The surface this nanobody covers is a spread of β-strands and neighbouring loops on a lipocalin-like domain-containing protein from Flavobacterium. Hydrophobic side chains sit there among many threonines, serines and asparagines, with a few acidic residues.

Target sequence: MKTIKSIFTLLAFTTLLSCSKDDNDSRQPTVAELLTSGRWYFESMTTVTLDNCGKNTSIQFYENGNIYTETYSLNGASECVLSQVNSGTYELLSDTQLSTTNGSETNSSLVIVQISETQLIIRDESGSTHNTITFDKTQG

Starting nanobody: DVQLQASGGGSVQAGGSLRLSCVASQNVSTFNELGWYRQVPGSQRERVALIFLFMLAYAGSVEGRFTISRDNAKNSIYLQMNNLKPEDSAVYYCRAKRGGDYWGQGTQVTVSS

The predicted pose of the binder on its target:
Amino acid sequence: MKTIKSIFTLLAFTTLLSCSKDDNDSRQPTVAELLTSGRWYFESMTTVTLDNCGKNTSIQFYENGNIYTETYSLNGASECVLSQVNSGTYELLSDTQLSTTNGSETNSSLVIVQISETQLIIRDESGSTHNTITFDKTQG
Amino acid sequence: DVQLQASGGGSVQAGGSLRLSCVASQNVSTFNELGWYRQVPGSQRERVALIFLFMLAYAGSVEGRFTISRDNAKNSIYLQMNNLKPEDSAVYYCRAKRGGDYWGQGTQVTVSS
């Protein structure tokens, strides 16, 4: 809420905001709010053992529908470096269905298996084998 | 309908390098997942390297030695393999996913001690 109302009601007793009402609304965040709640770091993927460097890899979903990713990998000197940056777009088709677009290609087979303030699990249900990727909020 | 052609295998001594290429008949940017797998006779194919959801992932056994990359202009993916070991000897397959699974025919890598 904007504080404009306090100024606005100066004309007429707006101080009703001494409402002070104890708002114990513990409303659960929506999937969209959770998804866009900041950077998600790569934690694990089905059938692939992750190294510590790859866990610096991240994806971020923006409210405007943009995606930004940073990939970390070891270089020739065994240093963990930012090796690739990509961008794309996404659309939440439902609370569990995610569509992503990179260039002209759209993947509509992504399912949000789990999302919370600290964990995001996405499964790609295309093809005969399905990859499940777990992200969390902790880099590394 | 998607065709993948893998090449660049060969014989090399331990410590050497090889670069595998996989050319697709369609734009590689149109796939949800691109990757390299390998198989030793009598074993299941194992995932070596992957591009998925705009990110890269590697099997622990090759991390730091292998690098997957993509060149959209050439409709190709690559696997740069450095510091090769005898246990890296296998047939290497490229894979692309978009609704279905598409596999290259494989290219043999043989690393001698």
């Amino acid at each position: 809420m904007k504080t404009i109302k306090s100024i606005f009601t100066l004309l007429a007793f707006t101080t009703l905001l001494s409402c002070s009402k104890d708002d114990n609304d513990s409303r659960q965040p929506t999937v969209a709010e959770l998804l866009t709640s900041g950077r998600w770091y790569f934690e694990s993927m089905t059938t692939v053992t992750l190294d510590n460097c790859g866990k610096n890899t991240s994806i971020q979903f923006y409210e405007n529908g943009n995606i930004y990713t940073e990939t970390y990998s070891l270089n020739g000197a065994s240093e963990c470096v930012l090796s690739q940056v990509n961008s794309g777009t996404y659309e939440l088709l439902s609370d569990t269905q995610l569509s992503t677009t990179n260039g002209s290609e759209t993947n509509s087979s992504l399912v949000i298996v789990q999302i919370s303030e600290t964990q995001l699990i996405i499964r790609d249900e295309s093809g005969s084998t399905h990859n499940t990727i777990t992200f969390d909020k902790t880099q590394g | 309908d998607v065709q993948l052609q893998a090449s660049g295998g060969g014989s090399v001594q331990a410590g050497g390098s090889l670069r595998l290429s996989c050319v697709a008949s369609q734009n590689v940017s149109t796939f949800n997942e691109l990757g390299w797998y390998r198989q030793v006779p009598g074993s299941q194919r194992e995932r070596v390297a992957l591009i998925f959801l705009f990110m890269l992932a590697y099997a622990g056994s090759v991390e730091g030695r292998f690098t997957i990359s993509r060149d959209n202009a050439k409709n190709s993916i690559y696997l740069q393999m450095n510091n090769l070991k005898p246990e890296d000897s296998a047939v290497y397959y490229c894979r692309a996913k978009r609704g279905g699974d598409y596999w290259g025919q494989g290219t043999q890598v043989t690393v001698s001690s």

Every structure and outcome here is a model's prediction, and none comes from an experiment. Residues are numbered sequentially along each chain, without an antibody numbering scheme. Each variant edits the binder and is compared with the parent sequence, the best design up to that point.

## Variant 1: S29H, E33D, M55I

Q: What's the verdict on S29H and E33D in CDR1, with M55I in CDR2: a help, a hindrance or neither?

A: A predicted hindrance, so the parent sequence stays. In the parent, S29 grazes target E105, E33 hydrogen-bonds to target N131, and M55 rests against target T57 and F135. The variant cannot be placed reliably on the target, so its contacts can't tell us which edit is responsible.

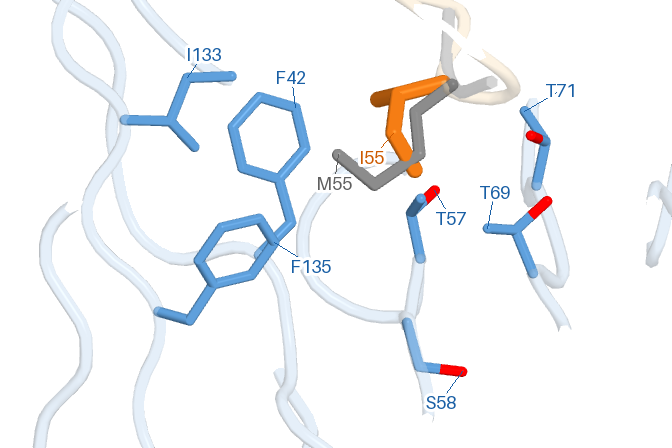
M55I near target T57, T69 and F135, with the old side chain gray, the new one orange and target residues blue. Each close-up shows one of several predicted models, with close polar atoms joined by dashes; a bond that most other predictions lack is treated as absent in the text.

## Variant 2: N32F, M55I

Q: What do you predict N32F and M55I do to target engagement?

A: Weaker engagement is expected, and neither edit is kept. N32 in CDR1 lies against target N107, and phenylalanine adds bulk there. Isoleucine replaces the flexible methionine beside target T57 and F135. With no dependable model of the complex, their effects can't be separated.

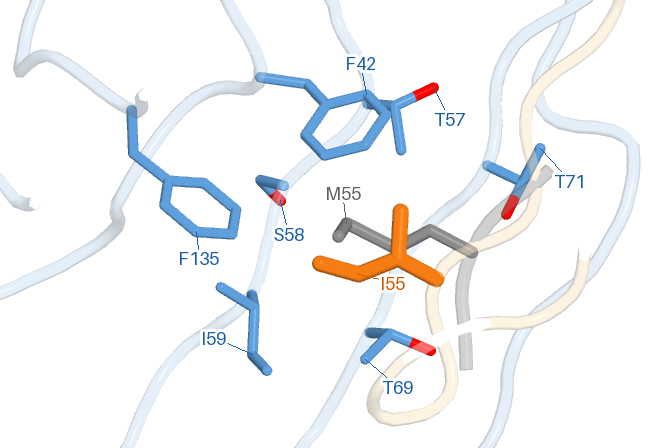
M55I among target F42, T57, T69 and F135.

## Variant 3: T30I, K97I, D101Y

Q: Do T30I, K97I and D101Y weaken binding?

A: Yes, the prediction says so, and they are dropped. T30 in CDR1 has no steady partner. In CDR3, K97 hydrogen-bonds to the backbone of target S126 and T129, and D101 to target S128. Isoleucine's side chain cannot make lysine's bonds, a plausible cost, though the variant's placement is uncertain.

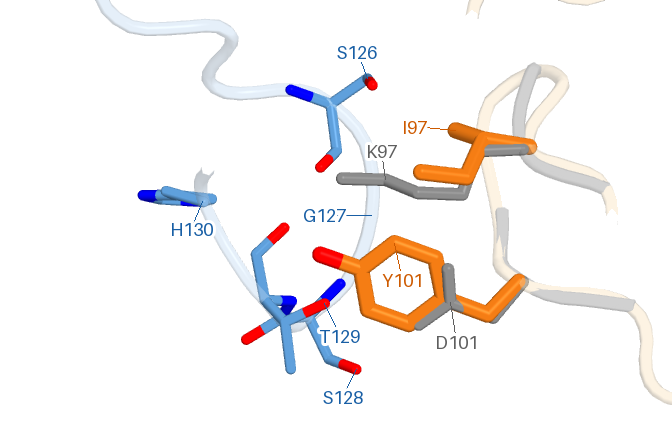
K97I and D101Y beside the target loop from S126 to H130.

## Variant 4: N32S, L56P

Q: Are N32S and L56P a help, a hindrance or neither?

A: A hindrance in the model, so the parent sequence stands. Serine shortens the side chain that meets target N107. L56 in CDR2 only brushes target T71 and Q84, but proline removes a backbone NH and could distort the loop. No trustworthy pose is available to check either idea.

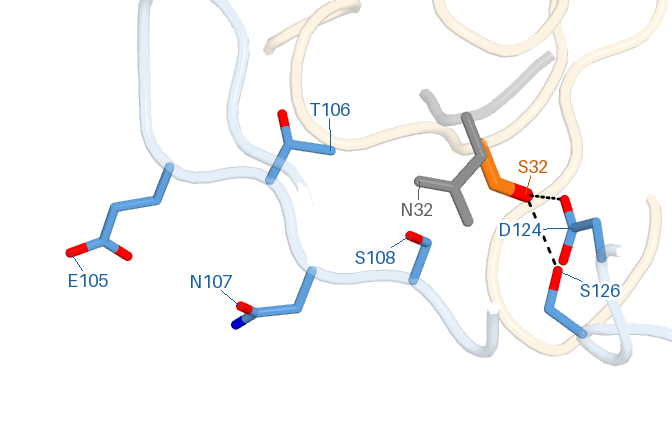
N32S near target E105, T106 and N107.

## Variant 5: L56H, G99Q

Q: What happens to engagement with L56H and G99Q?

A: It is predicted to weaken, and both edits are set aside. L56 lightly touches target T71 and Q84, as G99 in CDR3 does target S126 and G127. Such faint contacts don't explain the loss, and the variant has no settled pose.

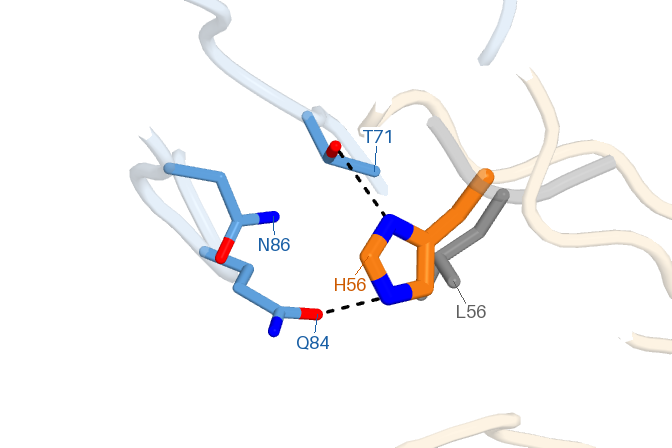
L56H beside target T71, Q84 and N86.

## Variant 6: T30R, N32F

Q: Do T30R and N32F weaken binding?

A: No, they strengthen predicted binding, and this becomes the parent sequence. Where T30 had no steady contact, R30 lies along target E105 and forms a salt bridge with it. F32 extends the old contact with target N107 across E105 and T106, and binder R98 also pairs with target E105. Complementary charge and broader packing probably contribute, though neither edit is tested alone.

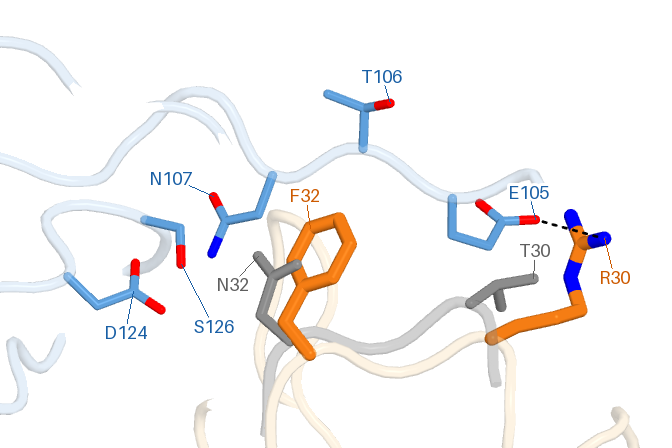
T30R and N32F with target E105, T106 and N107.

## Variant 7: E33D, M55I, A57V

Q: Your verdict on E33D, M55I and A57V: help, hindrance or neither?

A: A large predicted help, and all three carry forward. D33 gains a hydrogen bond to target N131, though it remains near the like charge of target D124. I55 keeps target T57 and T69 but lets go of F135. V57 in CDR2 meets target F42 and M45 as alanine did, perhaps filling the space better. Nearby, binder F52 trades target I133 for M45 and N131, while binder F54 shifts its packing from target N86 to S87.

E33D and M55I both appeared in losing variants, so either their value depends on their neighbours or A57V outweighs them.

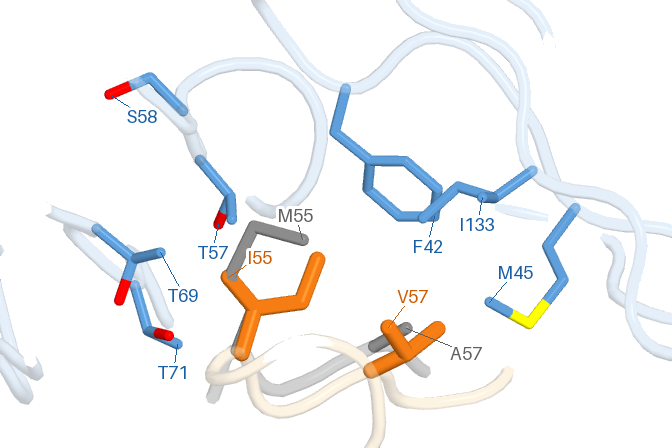
M55I and A57V among target F42, M45, T57 and T69.

## Variant 8: L53G

Q: Can you predict the consequence of L53G for engagement?

A: Far weaker engagement is expected, so leucine stays. L53 in CDR2 nestles against target I59 and F135, both hydrophobic. Glycine removes that side chain and loosens the backbone, and the model no longer finds a convincing fit. This suggests L53 is an anchor.

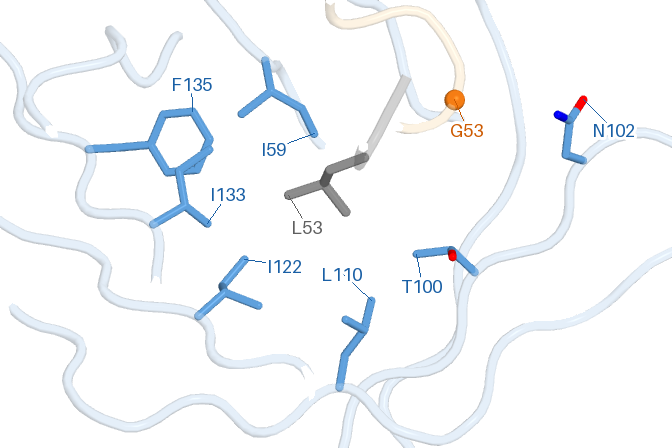
L53G near target I59, L110, I122 and F135.

## Variant 9: I55D

Q: Does I55D weaken binding?

A: Yes, predicted binding falls sharply, and the edit is discarded. I55 sits against target T57 and T69, while the aspartate variant has no reliable pose. The likely problem is burying a negative charge where a nonpolar side chain fitted.

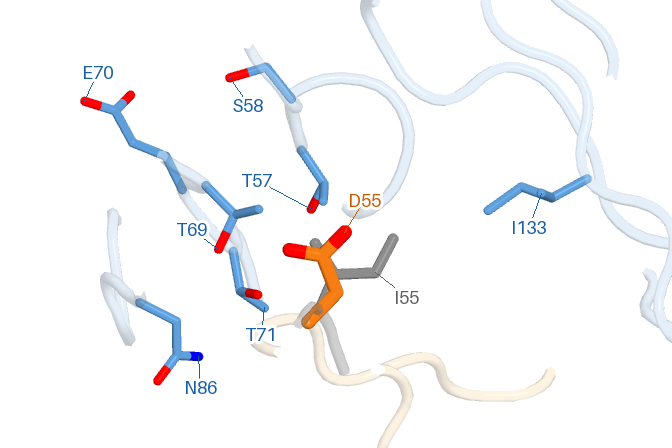
I55D beside target T57, T69 and T71.

## Variant 10: I55F, G99E

Q: Do I55F and G99E help, hinder or do neither?

A: They hinder greatly in the prediction, leaving the parent sequence unchanged. I55 fits against target T57 and T69, and G99 shares a backbone hydrogen bond with target G127. Phenylalanine may be too bulky, or glutamate may disturb CDR3. The modelled complex is too uncertain to say.

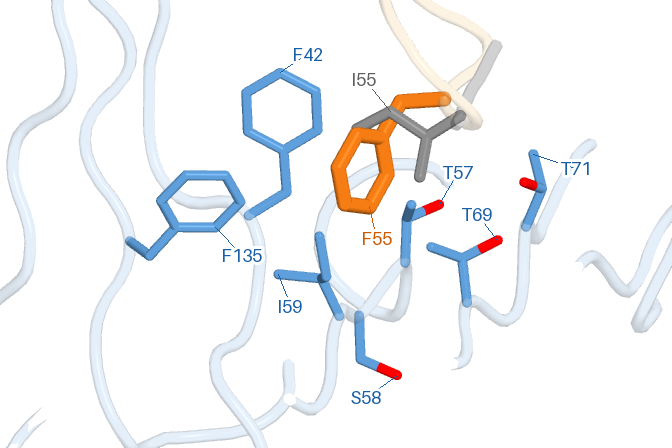
I55F among target F42, T57, T69 and F135.

## Variant 11: Y58A, D101V

Q: How should engagement respond to Y58A and D101V?

A: It is predicted to strengthen, and both edits join the parent sequence. Y58 in CDR2 only skims target V48 and L50, and A58 has no steady contact. V101 gives up hydrogen bonds to target S128 and just reaches T129.

Elsewhere, binder F52 regains target I133 and binder G99 gains a backbone hydrogen bond to target S126. Binder D33 and R47 lose their bonds to target N131, and V57 leaves target M45. This mixed exchange doesn't clearly explain the gain.

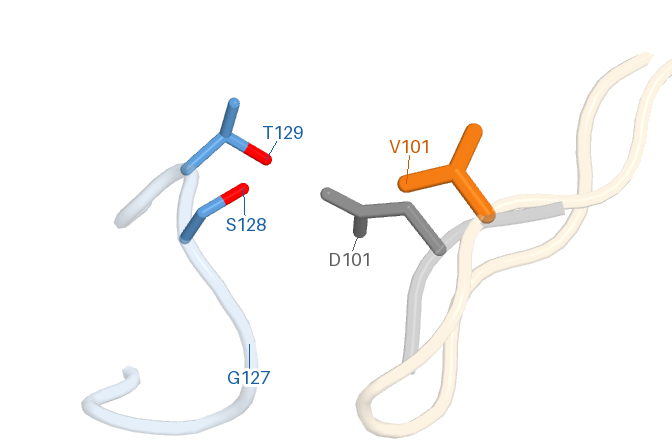
D101V beside target G127, S128 and T129.

## Variant 12: R30Q, L53F, I55P

Q: Is binding weakened by R30Q, L53F and I55P?

A: Yes, severely, according to the model, and none is kept. Glutamine cannot form R30's salt bridge with target E105. Phenylalanine may crowd target I59 and F135, and proline may bend CDR2 where I55 meets target F42, T57 and T69. Without a credible pose, all three remain suspects.

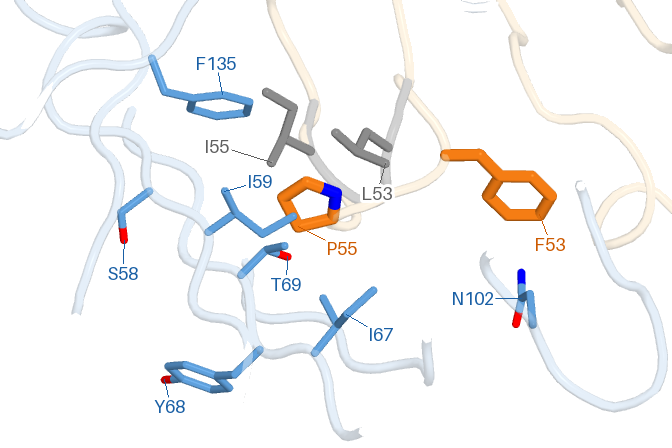
L53F and I55P near target I59, T69 and F135.

## Variant 13: S29I

Q: Is S29I a help, a hindrance or neither?

A: A predicted help, and it carries forward. S29 makes only glancing contact with target N102 and E105, whereas I29 settles against N102. The larger, branched side chain seems to give CDR1 a closer fit, since even a polar residue offers surface for packing.

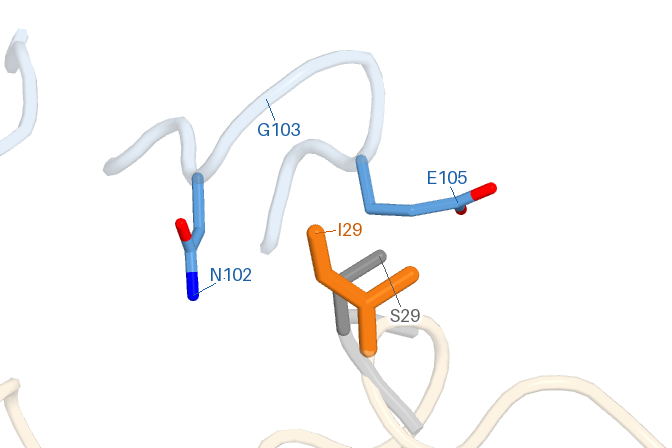
S29I with target N102, G103 and E105.

## Variant 14: V101D

Q: What consequence do you predict for V101D?

A: Probably no change in modelled engagement, so the parent sequence keeps valine. Restoring aspartate turns a faint touch on target T129 into a hydrogen bond, which may only repay the cost of shedding water. This hints that Y58A drove the gain in variant 11.

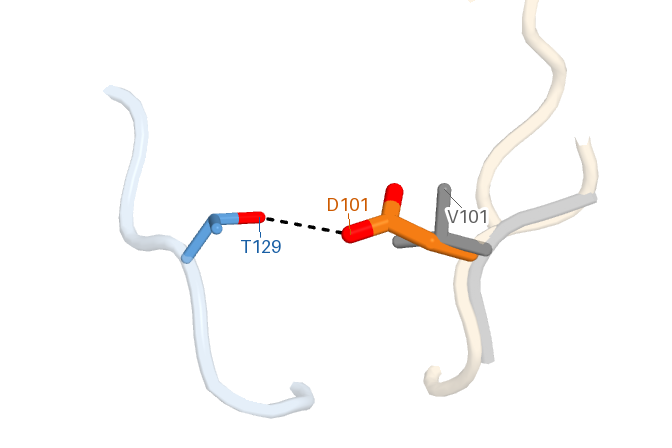
V101D beside target T129.

## Variant 15: I29H, V57A

Q: Do I29H and V57A weaken binding?

A: Yes, computed binding is weaker, and both are dropped. H29 still meets target N102 and adds E105, but A57 reduces valine's packing with target F42 to a light touch. Binder L50 picks up target V48, while R95 loses its hydrogen bond to target T129 and K97 its salt bridge with target D124. Those losses may outweigh the gains, though neither edit is isolated.

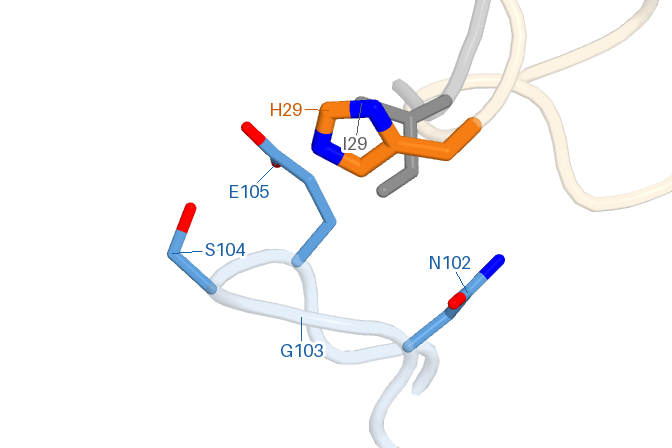
I29H near target N102 and E105.

## Variant 16: I55A, K97L, G99L

Q: What's your call on I55A, K97L and G99L: help, hindrance or neither?

A: A large predicted hindrance, so the parent sequence holds. A55 keeps target F42 and T69 but loses T57. L97 rests against target G127, giving up lysine's salt bridge with target D124 and its bonds to the target backbone at S126 and T129. Binder R95 also loses target T129, and F54's packing shifts. L99 gains a backbone bond to target S126, apparently too little to compensate.

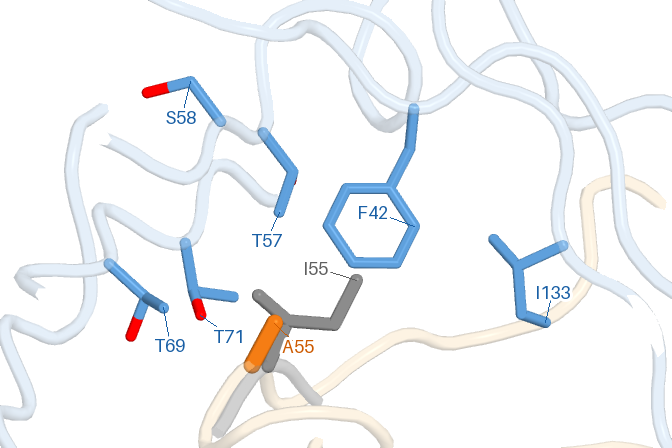
I55A among target F42, T57 and T69.

## Variant 17: F54L

Q: What does F54L mean for target engagement?

A: Much weaker engagement is predicted, so phenylalanine stays. F54 in CDR2 spreads across target I67, T69, S87, G88, T100 and N102. Leucine retains the backbone hydrogen bonds to target T69 and N86, but its packing shrinks to I67 and N102. Binder R95 and K97 also lose their links to target T129 and D124, respectively. The site seems to need the ring's breadth as well as its hydrophobicity.

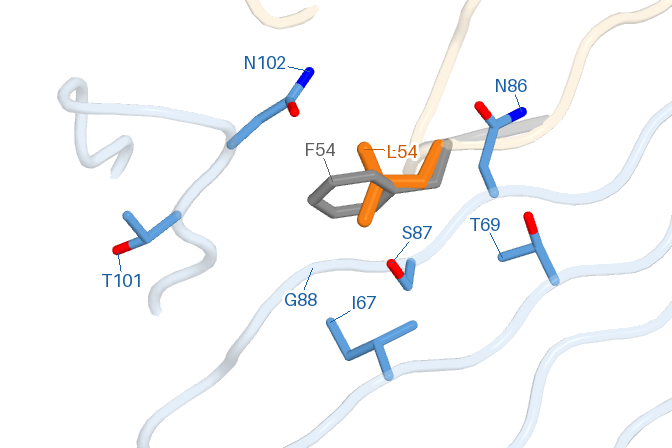
F54L among target I67, T69, S87, G88 and N102.

## What this target wants

The best predicted design is variant 13, far ahead of the start and with a confidently modelled interface. It carries S29I, T30R, N32F, E33D, M55I, A57V, Y58A and D101V.

Final nanobody: DVQLQASGGGSVQAGGSLRLSCVASQNVIRFFDLGWYRQVPGSQRERVALIFLFILVAAGSVEGRFTISRDNAKNSIYLQMNNLKPEDSAVYYCRAKRGGVYWGQGTQVTVSS

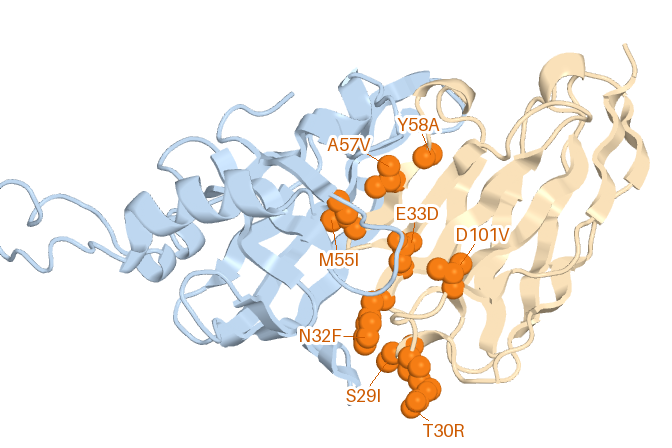
The whole final complex, with the target pale blue, the binder pale orange and side chains that differ from the start as orange spheres.

The predictions favor a closely fitted hydrophobic CDR2 on the target's strands: L53 against target I59 and F135, a broad aromatic ring at 54, and branched I55 and V57 near target F42. Single edits give the clearest warnings, against glycine at 53, leucine at 54 and aspartate at 55.

In CDR1, they favor I29 against target N102, along with the pairing of a positive R30 at target E105 and an aromatic F32 beside it. In CDR3, they favor basic side chains that donate hydrogen bonds: R95 to target T129, K97 to target D124 and the adjoining loop backbone, and R98 to target E105. Binder position 101 accepts valine or aspartate, and 58 needs no large side chain.

Hydrophobic replacements for K97 and prolines in CDR2 also look best avoided, although those predictions come only from variants with several edits.